# Reading a nanobody interface on TsaB, residue by residue

The surface this nanobody covers is mostly helical, a patch of aliphatic and aromatic side chains with a few polar and charged neighbours. It belongs to bacterial TsaB, the dimerization subunit of the tRNA threonylcarbamoyltransferase complex.

Target sequence: MKNILYIDTAEQEVIKVGLEINGKKSEVKKENVKGSQVLLVLIDQVLSKSKIKPAEINEITINSGPGSFTGLRVGFAVANTLGYFLNIPVNGKKVKEVVEPKYK

Starting nanobody: QLQLVETGGGLVKPGGSLRLSCVVSGFDLTYHVMAWVRQAPGKELEWVSSILARLGLTYYEDSVKGRFTISTDNAKNTLYLQMSSLKPEDTAVYYCARSRGVDRLGGIDHWGQGTQVTVSS

The predicted pose of the binder on its target:
Amino acid sequence: MKNILYIDTAEQEVIKVGLEINGKKSEVKKENVKGSQVLLVLIDQVLSKSKIKPAEINEITINSGPGSFTGLRVGFAVANTLGYFLNIPVNGKKVKEVVEPKYK
Amino acid sequence: QLQLVETGGGLVKPGGSLRLSCVVSGFDLTYHVMAWVRQAPGKELEWVSSILARLGLTYYEDSVKGRFTISTDNAKNTLYLQMSSLKPEDTAVYYCARSRGVDRLGGIDHWGQGTQVTVSS
């Protein structure tokens, strides 16, 4: 079973979180929002809706940009943190290798 | 005003147990990475454990895994570190900390005042 968490915070004040379960994708988008707290709530909601526990995530994919400086920093902080806690790759990097955004 | 207040330190024999508490005010701890960090006399800061309570995730430094348990009481906005099988090497000042992310020590933006734990025969 392969569960992929998708995070996209590259666009200013827009947060997208997706979940792919064995090839079937879903996504939630919120506009006019920012910050790691909103991102964490959205991740929790997406996982709960799909009945997936955080520990069942196998990898994380995050939009590396280019895009909003503040948005990218929030997204990458959360993605890298989850990669550490869950011992899983982020953007195909080695486990616990910190990934960095591309700024414009 | 953000505050992190640690209590529960003290003197304990090797093999003993202590529970540290950190009462958090000014923010909801469940939406942040919370950590315990310690500093032994004359040593550098050492990350001990982190928790992201919103997602039920915990992580431990290898030398404390299996002996220490990090947890929260969300209703009391309080962070705990249950320490058991204590060793003299665990002697340190223990700090409650809030982190912005995965960088164990580098991401910490708020610190408590610390509580002394002394493990001595």

Every structure and binding outcome here is computed rather than measured. Numbering runs sequentially along each chain, with no antibody scheme. Each mutant is compared with the parent, meaning the best design so far.

## 1. Thr58→Gln

The binder's Thr58, in CDR2, only grazes target Phe85. With Thr58→Gln, the binder is expected to bind less tightly, so threonine stays. Glutamine finds no lasting partner, while binder Arg104 gains packing and a hydrogen bond with target Tyr84. These contacts do not explain the decline.

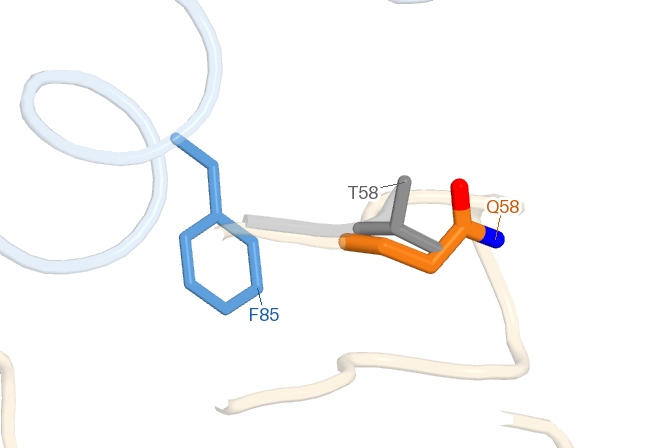
Thr58→Gln beside target Phe85, with the old side chain gray, the new one orange and target residues blue. Dashes in these pictures mark polar contacts in a single prediction; the description keeps to bonds found in a majority of the models.

## 2. Arg54→His

Arg54, in CDR2, forms a salt bridge with target Asp44. The Arg54→His mutant is predicted to bind far less tightly than the parent. It cannot be placed reliably on the target, so the cause is uncertain, but a shorter, mostly neutral histidine may give up the bridge without supplying anything in return.

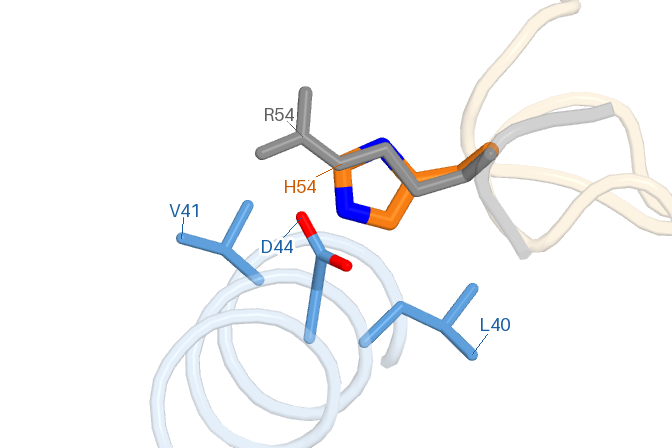
Arg54→His with target Leu40, Val41 and Asp44.

## 3. Thr58→Asn

The parent's Thr58 still brushes target Phe85. As for Thr58→Asn, predicted binding ends up worse. Asparagine makes no stable contact. Elsewhere, binder Tyr31 reaches target Leu40, binder Arg104 engages target Tyr84, and binder Leu55 leaves target Pro54. Since both amides fall short, threonine's branched shape may support the local backbone.

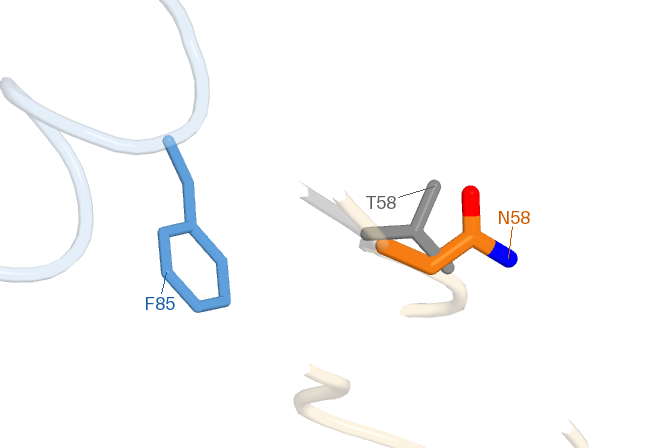
Thr58→Asn beside target Phe85.

## 4. Val33→Leu

Val33, in CDR1, rests against target Phe85. If Val33→Leu is introduced, the target is expected to find the binder a looser partner. Leucine touches target Thr81 as well as Phe85, but binder Leu52 loses its hold on that ring. The longer side chain probably crowds its neighbour.

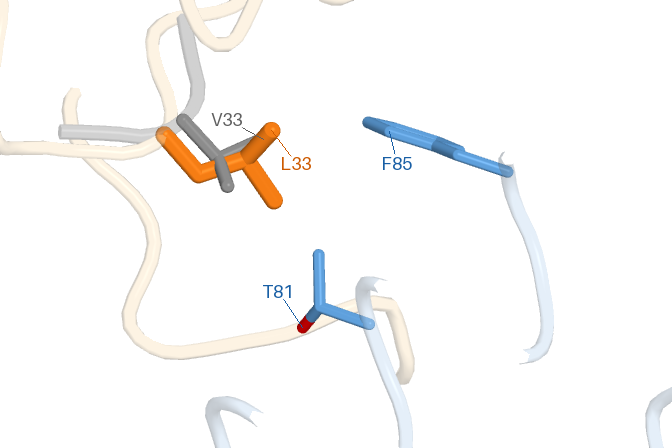
Val33→Leu with target Thr81 and Phe85.

## 5. Gly107→Ala

Gly107, in CDR3, has no persistent contact with TsaB. According to the prediction, Gly107→Ala binds better, and this mutant becomes the parent. Alanine also stays off the target, and binder Leu55 loses target Pro54, so contacts offer no explanation. Alanine allows fewer backbone conformations than glycine and may steady the loop.

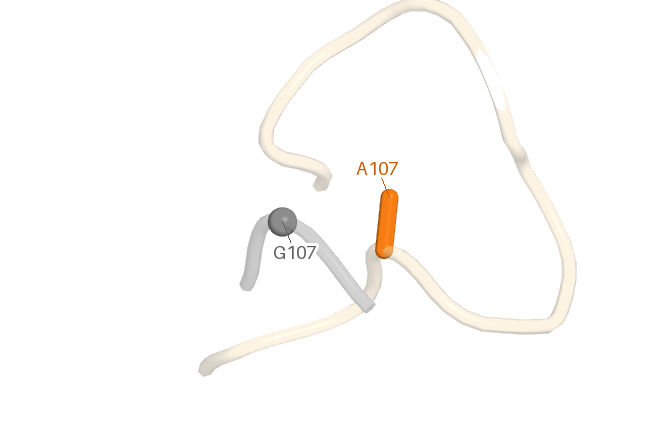
Gly107→Ala, with no target residue near enough to draw.

## 6. Asp103→Ser

Asp103, also in CDR3, lacks a regular partner on the target. Here Asp103→Ser raises predicted binding and is carried forward alongside Ala107. Serine lies against target Tyr84 and hydrogen-bonds to it. A small, neutral hydroxyl probably settles beside that ring more easily than a carboxylate, which is costly to strip of water.

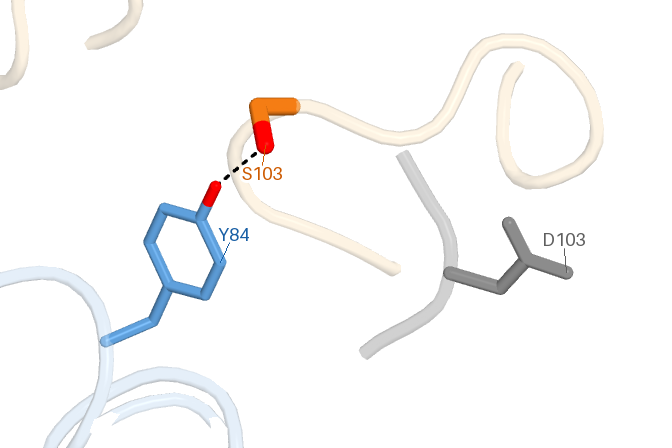
Asp103→Ser with target Tyr84, the old binder laid onto the new pose.

## 7. Tyr59→Phe

Tyr59, in CDR2, leans on target Tyr84 and Phe85. With Tyr59→Phe, the binder is expected to bind far less tightly, and its position becomes uncertain. Only a hydroxyl is removed. Tyr59 hydrogen-bonds to target Lys96 in the starting design but not in this parent, so the contacts leave the large penalty unexplained.

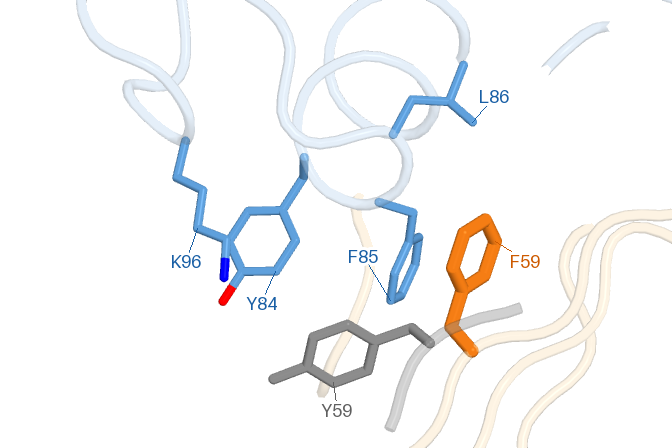
Tyr59→Phe with target Tyr84, Phe85, Leu86 and Lys96.

## 8. Arg100→Glu

Arg100, in CDR3, makes glancing contact with target Thr81. The Arg100→Glu mutant is computed to bind less tightly than the parent. Glutamate loses even that touch, though reversing the charge may matter more, perhaps by unsettling the loop.

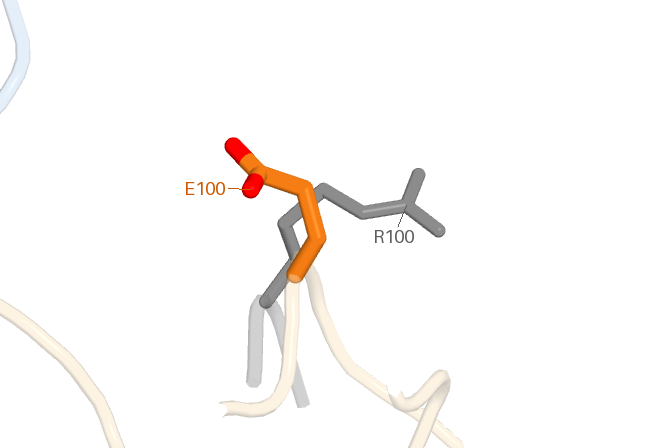
Arg100→Glu, with no target residue in drawing range.

## 9. Ser50→Ile

Ser50, in CDR2, sits against target Phe85. As for Ser50→Ile, modelled binding ends up much worse. Isoleucine still meets the ring, but binder Val33 no longer does. Binder Leu55 and Ser103 also lose their packing with target Leu82 and Tyr84, respectively. The extra bulk seems to wedge the surfaces apart.

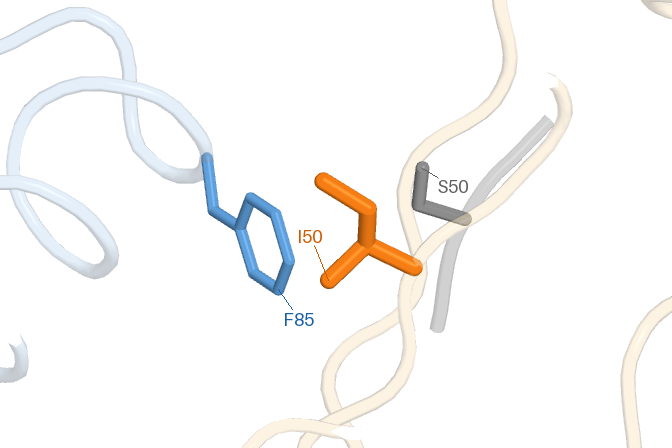
Ser50→Ile beside target Phe85.

## 10. Leu55→Arg

Leu55, in CDR2, nestles among target Ile43, Asp44 and Leu82. If Leu55→Arg is built in, the binder is predicted to be a far looser partner. No dependable bound arrangement emerges. Despite the nearby aspartate, this site is largely hydrophobic and probably cannot accommodate a long, charged side chain.

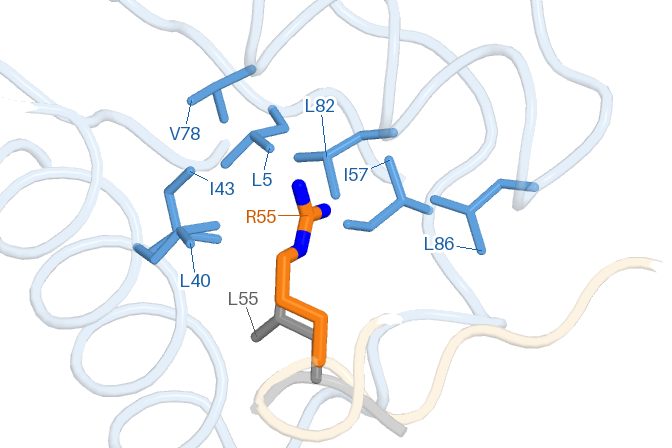
Leu55→Arg laid onto the parent's pose, with target residues including Leu40, Ile43, Leu82 and Leu86.

## 11. Arg54→Ile

The parent's Arg54 touches target Val41 and keeps its salt bridge to Asp44. According to the prediction, Arg54→Ile binds better, so it joins Ala107 and Ser103 in the parent. Isoleucine lies across target Leu40, Val41 and Asp44. An exposed salt bridge competes with water, and aliphatic packing apparently more than repays its loss, as histidine's polar ring could not.

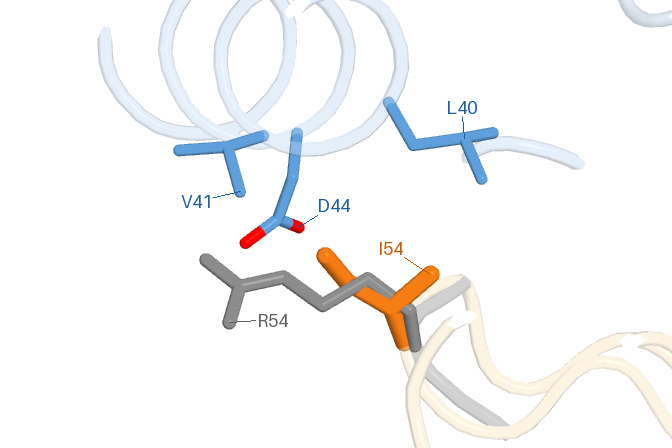
Arg54→Ile with target Leu40, Val41 and Asp44.

## 12. Leu52→Phe

Leu52, in CDR2, spans target Leu40 and Phe85. Here Leu52→Phe sharply lowers predicted binding. The ring adds target Thr81 and Leu82, but binder Ser50, Leu55 and Tyr59 lose target Phe85, Ile43 and Tyr84, respectively. Its wider reach likely comes at the expense of the surrounding fit.

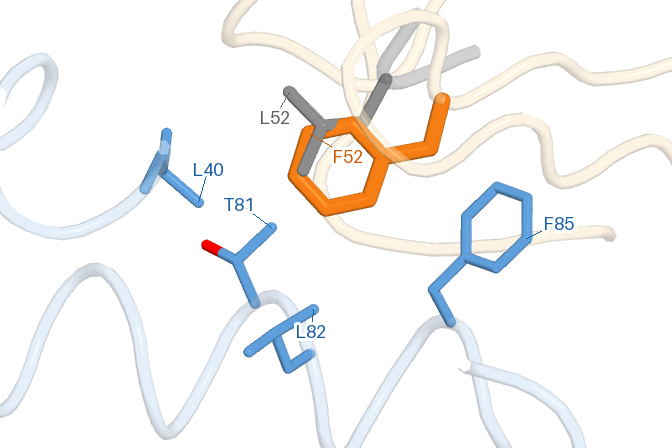
Leu52→Phe with target Leu40, Thr81, Leu82 and Phe85.

## 13. Leu29→Val

Leu29, in CDR1, makes no sustained contact with the target. With Leu29→Val, the binder is expected to bind about as tightly, and leucine is retained. Valine does not engage TsaB either, which probably explains the tolerance.

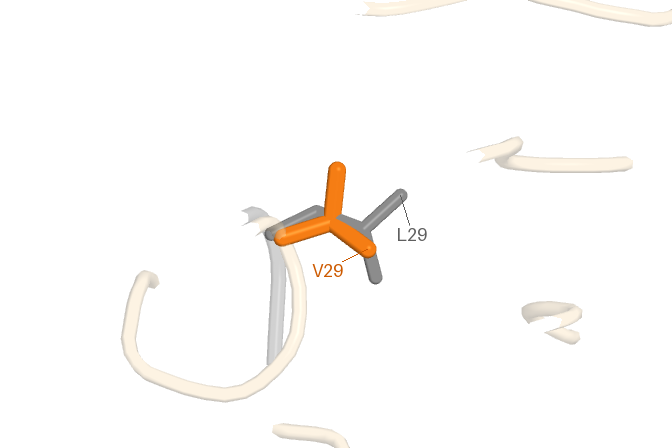
Leu29→Val, with no target residue close enough to show.

## 14. Leu52→Ile

Binder Leu52 contacts target Leu40 and Phe85. The Leu52→Ile mutant is predicted to bind far less tightly than the parent. Isoleucine keeps both partners, and binder Leu57 gains target Pro54. However, binder Val33, Ile54 and Leu55 lose target Phe85, Leu40 and Leu82, respectively. With size unchanged, branching nearer the backbone is the likely problem.

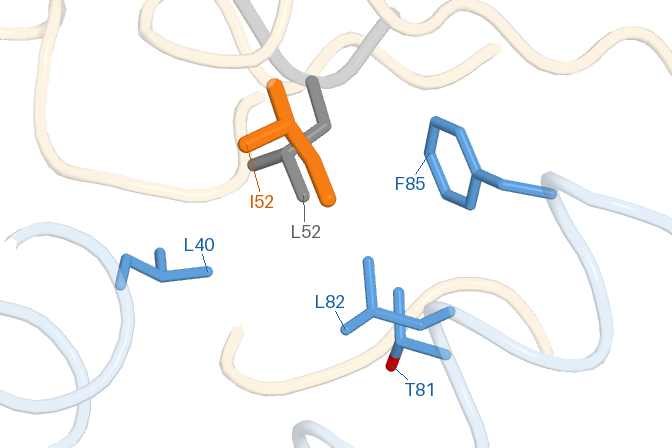
Leu52→Ile with target Leu40, Thr81, Leu82 and Phe85.

## 15. Arg100→Lys

Binder Arg100 just reaches target Thr81. As for Arg100→Lys, computed binding ends up about the same, and arginine stays. Lysine preserves the faint contact. Taken with the glutamate mutant, this suggests that positive charge matters more here than the group carrying it.

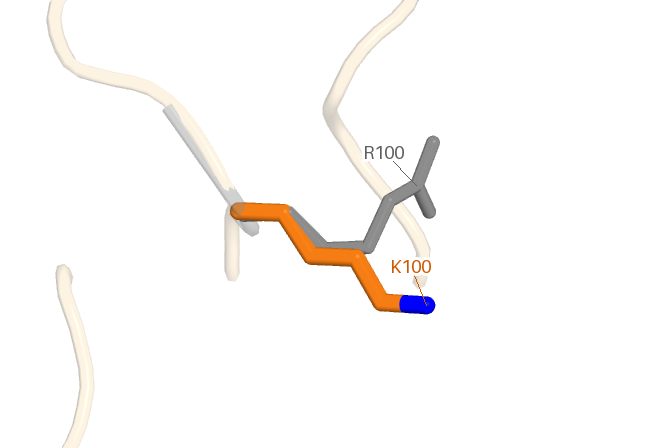
Arg100→Lys, with no target residue near enough to draw.

## 16. Leu57→Ile

Leu57, in CDR2, covers target Phe85 and Leu86. If Leu57→Ile is introduced, the target is expected to find the binder a much looser partner. Isoleucine keeps both contacts and picks up target Pro54, which binder Leu55 loses. That exchange hardly explains so large a drop; the shifted branch may strain the loop.

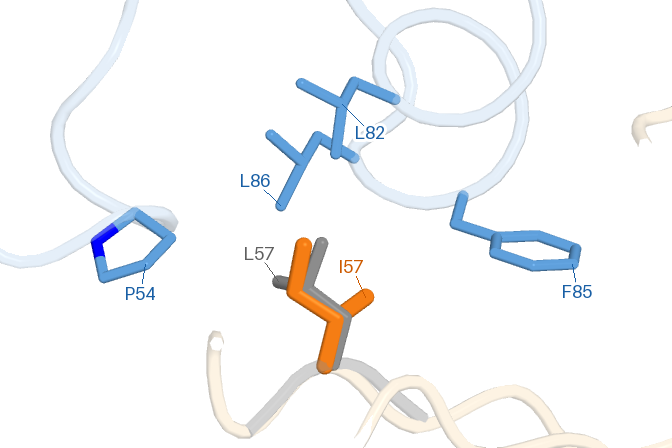
Leu57→Ile with target Pro54, Leu82, Phe85 and Leu86.

## 17. Leu52→Met

The parent's Leu52 lies against target Leu40 and Phe85. According to the prediction, Leu52→Met binds far worse. Methionine also reaches target Thr81 and Leu82, while binder Leu55 loses Leu82. Like phenylalanine and isoleucine, it seems to disturb neighbours that fit well around leucine.

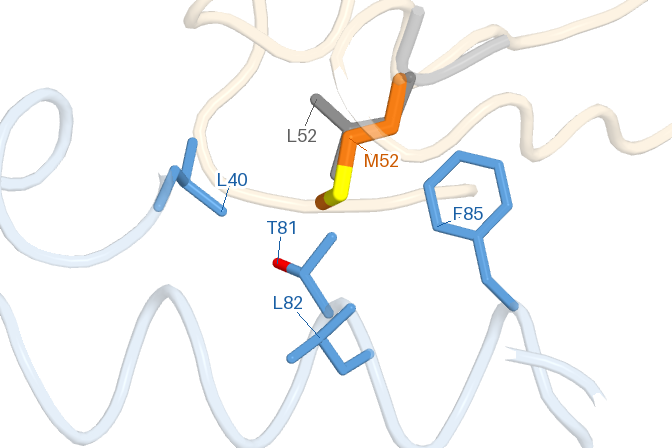
Leu52→Met with target Leu40, Thr81, Leu82 and Phe85.

## What TsaB wants from a binder

The best design carries Arg54→Ile + Asp103→Ser + Gly107→Ala. It is predicted to bind far better than the start, with a confidently modelled interface.

Final sequence: QLQLVETGGGLVKPGGSLRLSCVVSGFDLTYHVMAWVRQAPGKELEWVSSILAILGLTYYEDSVKGRFTISTDNAKNTLYLQMSSLKPEDTAVYYCARSRGVSRLGAIDHWGQGTQVTVSS

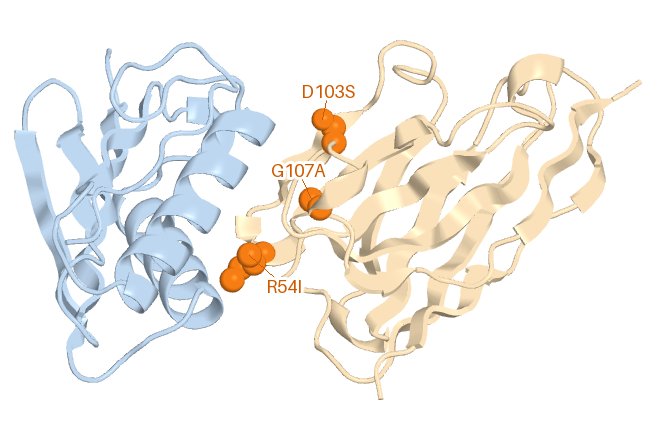
The final complex, with the target pale blue, the binder pale orange and side chains that differ from the start as orange spheres.

The predictions favor a closely fitted, mostly hydrophobic surface around target Phe85, formed by binder Val33, Ser50, Leu52, Leu57, Tyr59 and Val102. Among the residues tried, they prefer valine at 33, a small serine at 50, leucine at 52 and 57, and tyrosine with its hydroxyl at 59.

Along the target helix running from Gln37 to Asp44, where binder Tyr31 also rests, they favor aliphatic side chains at binder positions 54 and 55, even at the price of a salt bridge. In CDR3, they favor serine at 103 to hydrogen-bond with target Tyr84, alanine over glycine at 107, and a positive charge at 100.

The changes they discourage are extra bulk around target Phe85, arginine at binder position 55 and amides in place of binder Thr58. Even a conservative swap can carry a large predicted cost, so judge each new side chain by what happens to its neighbours as well as by what it touches.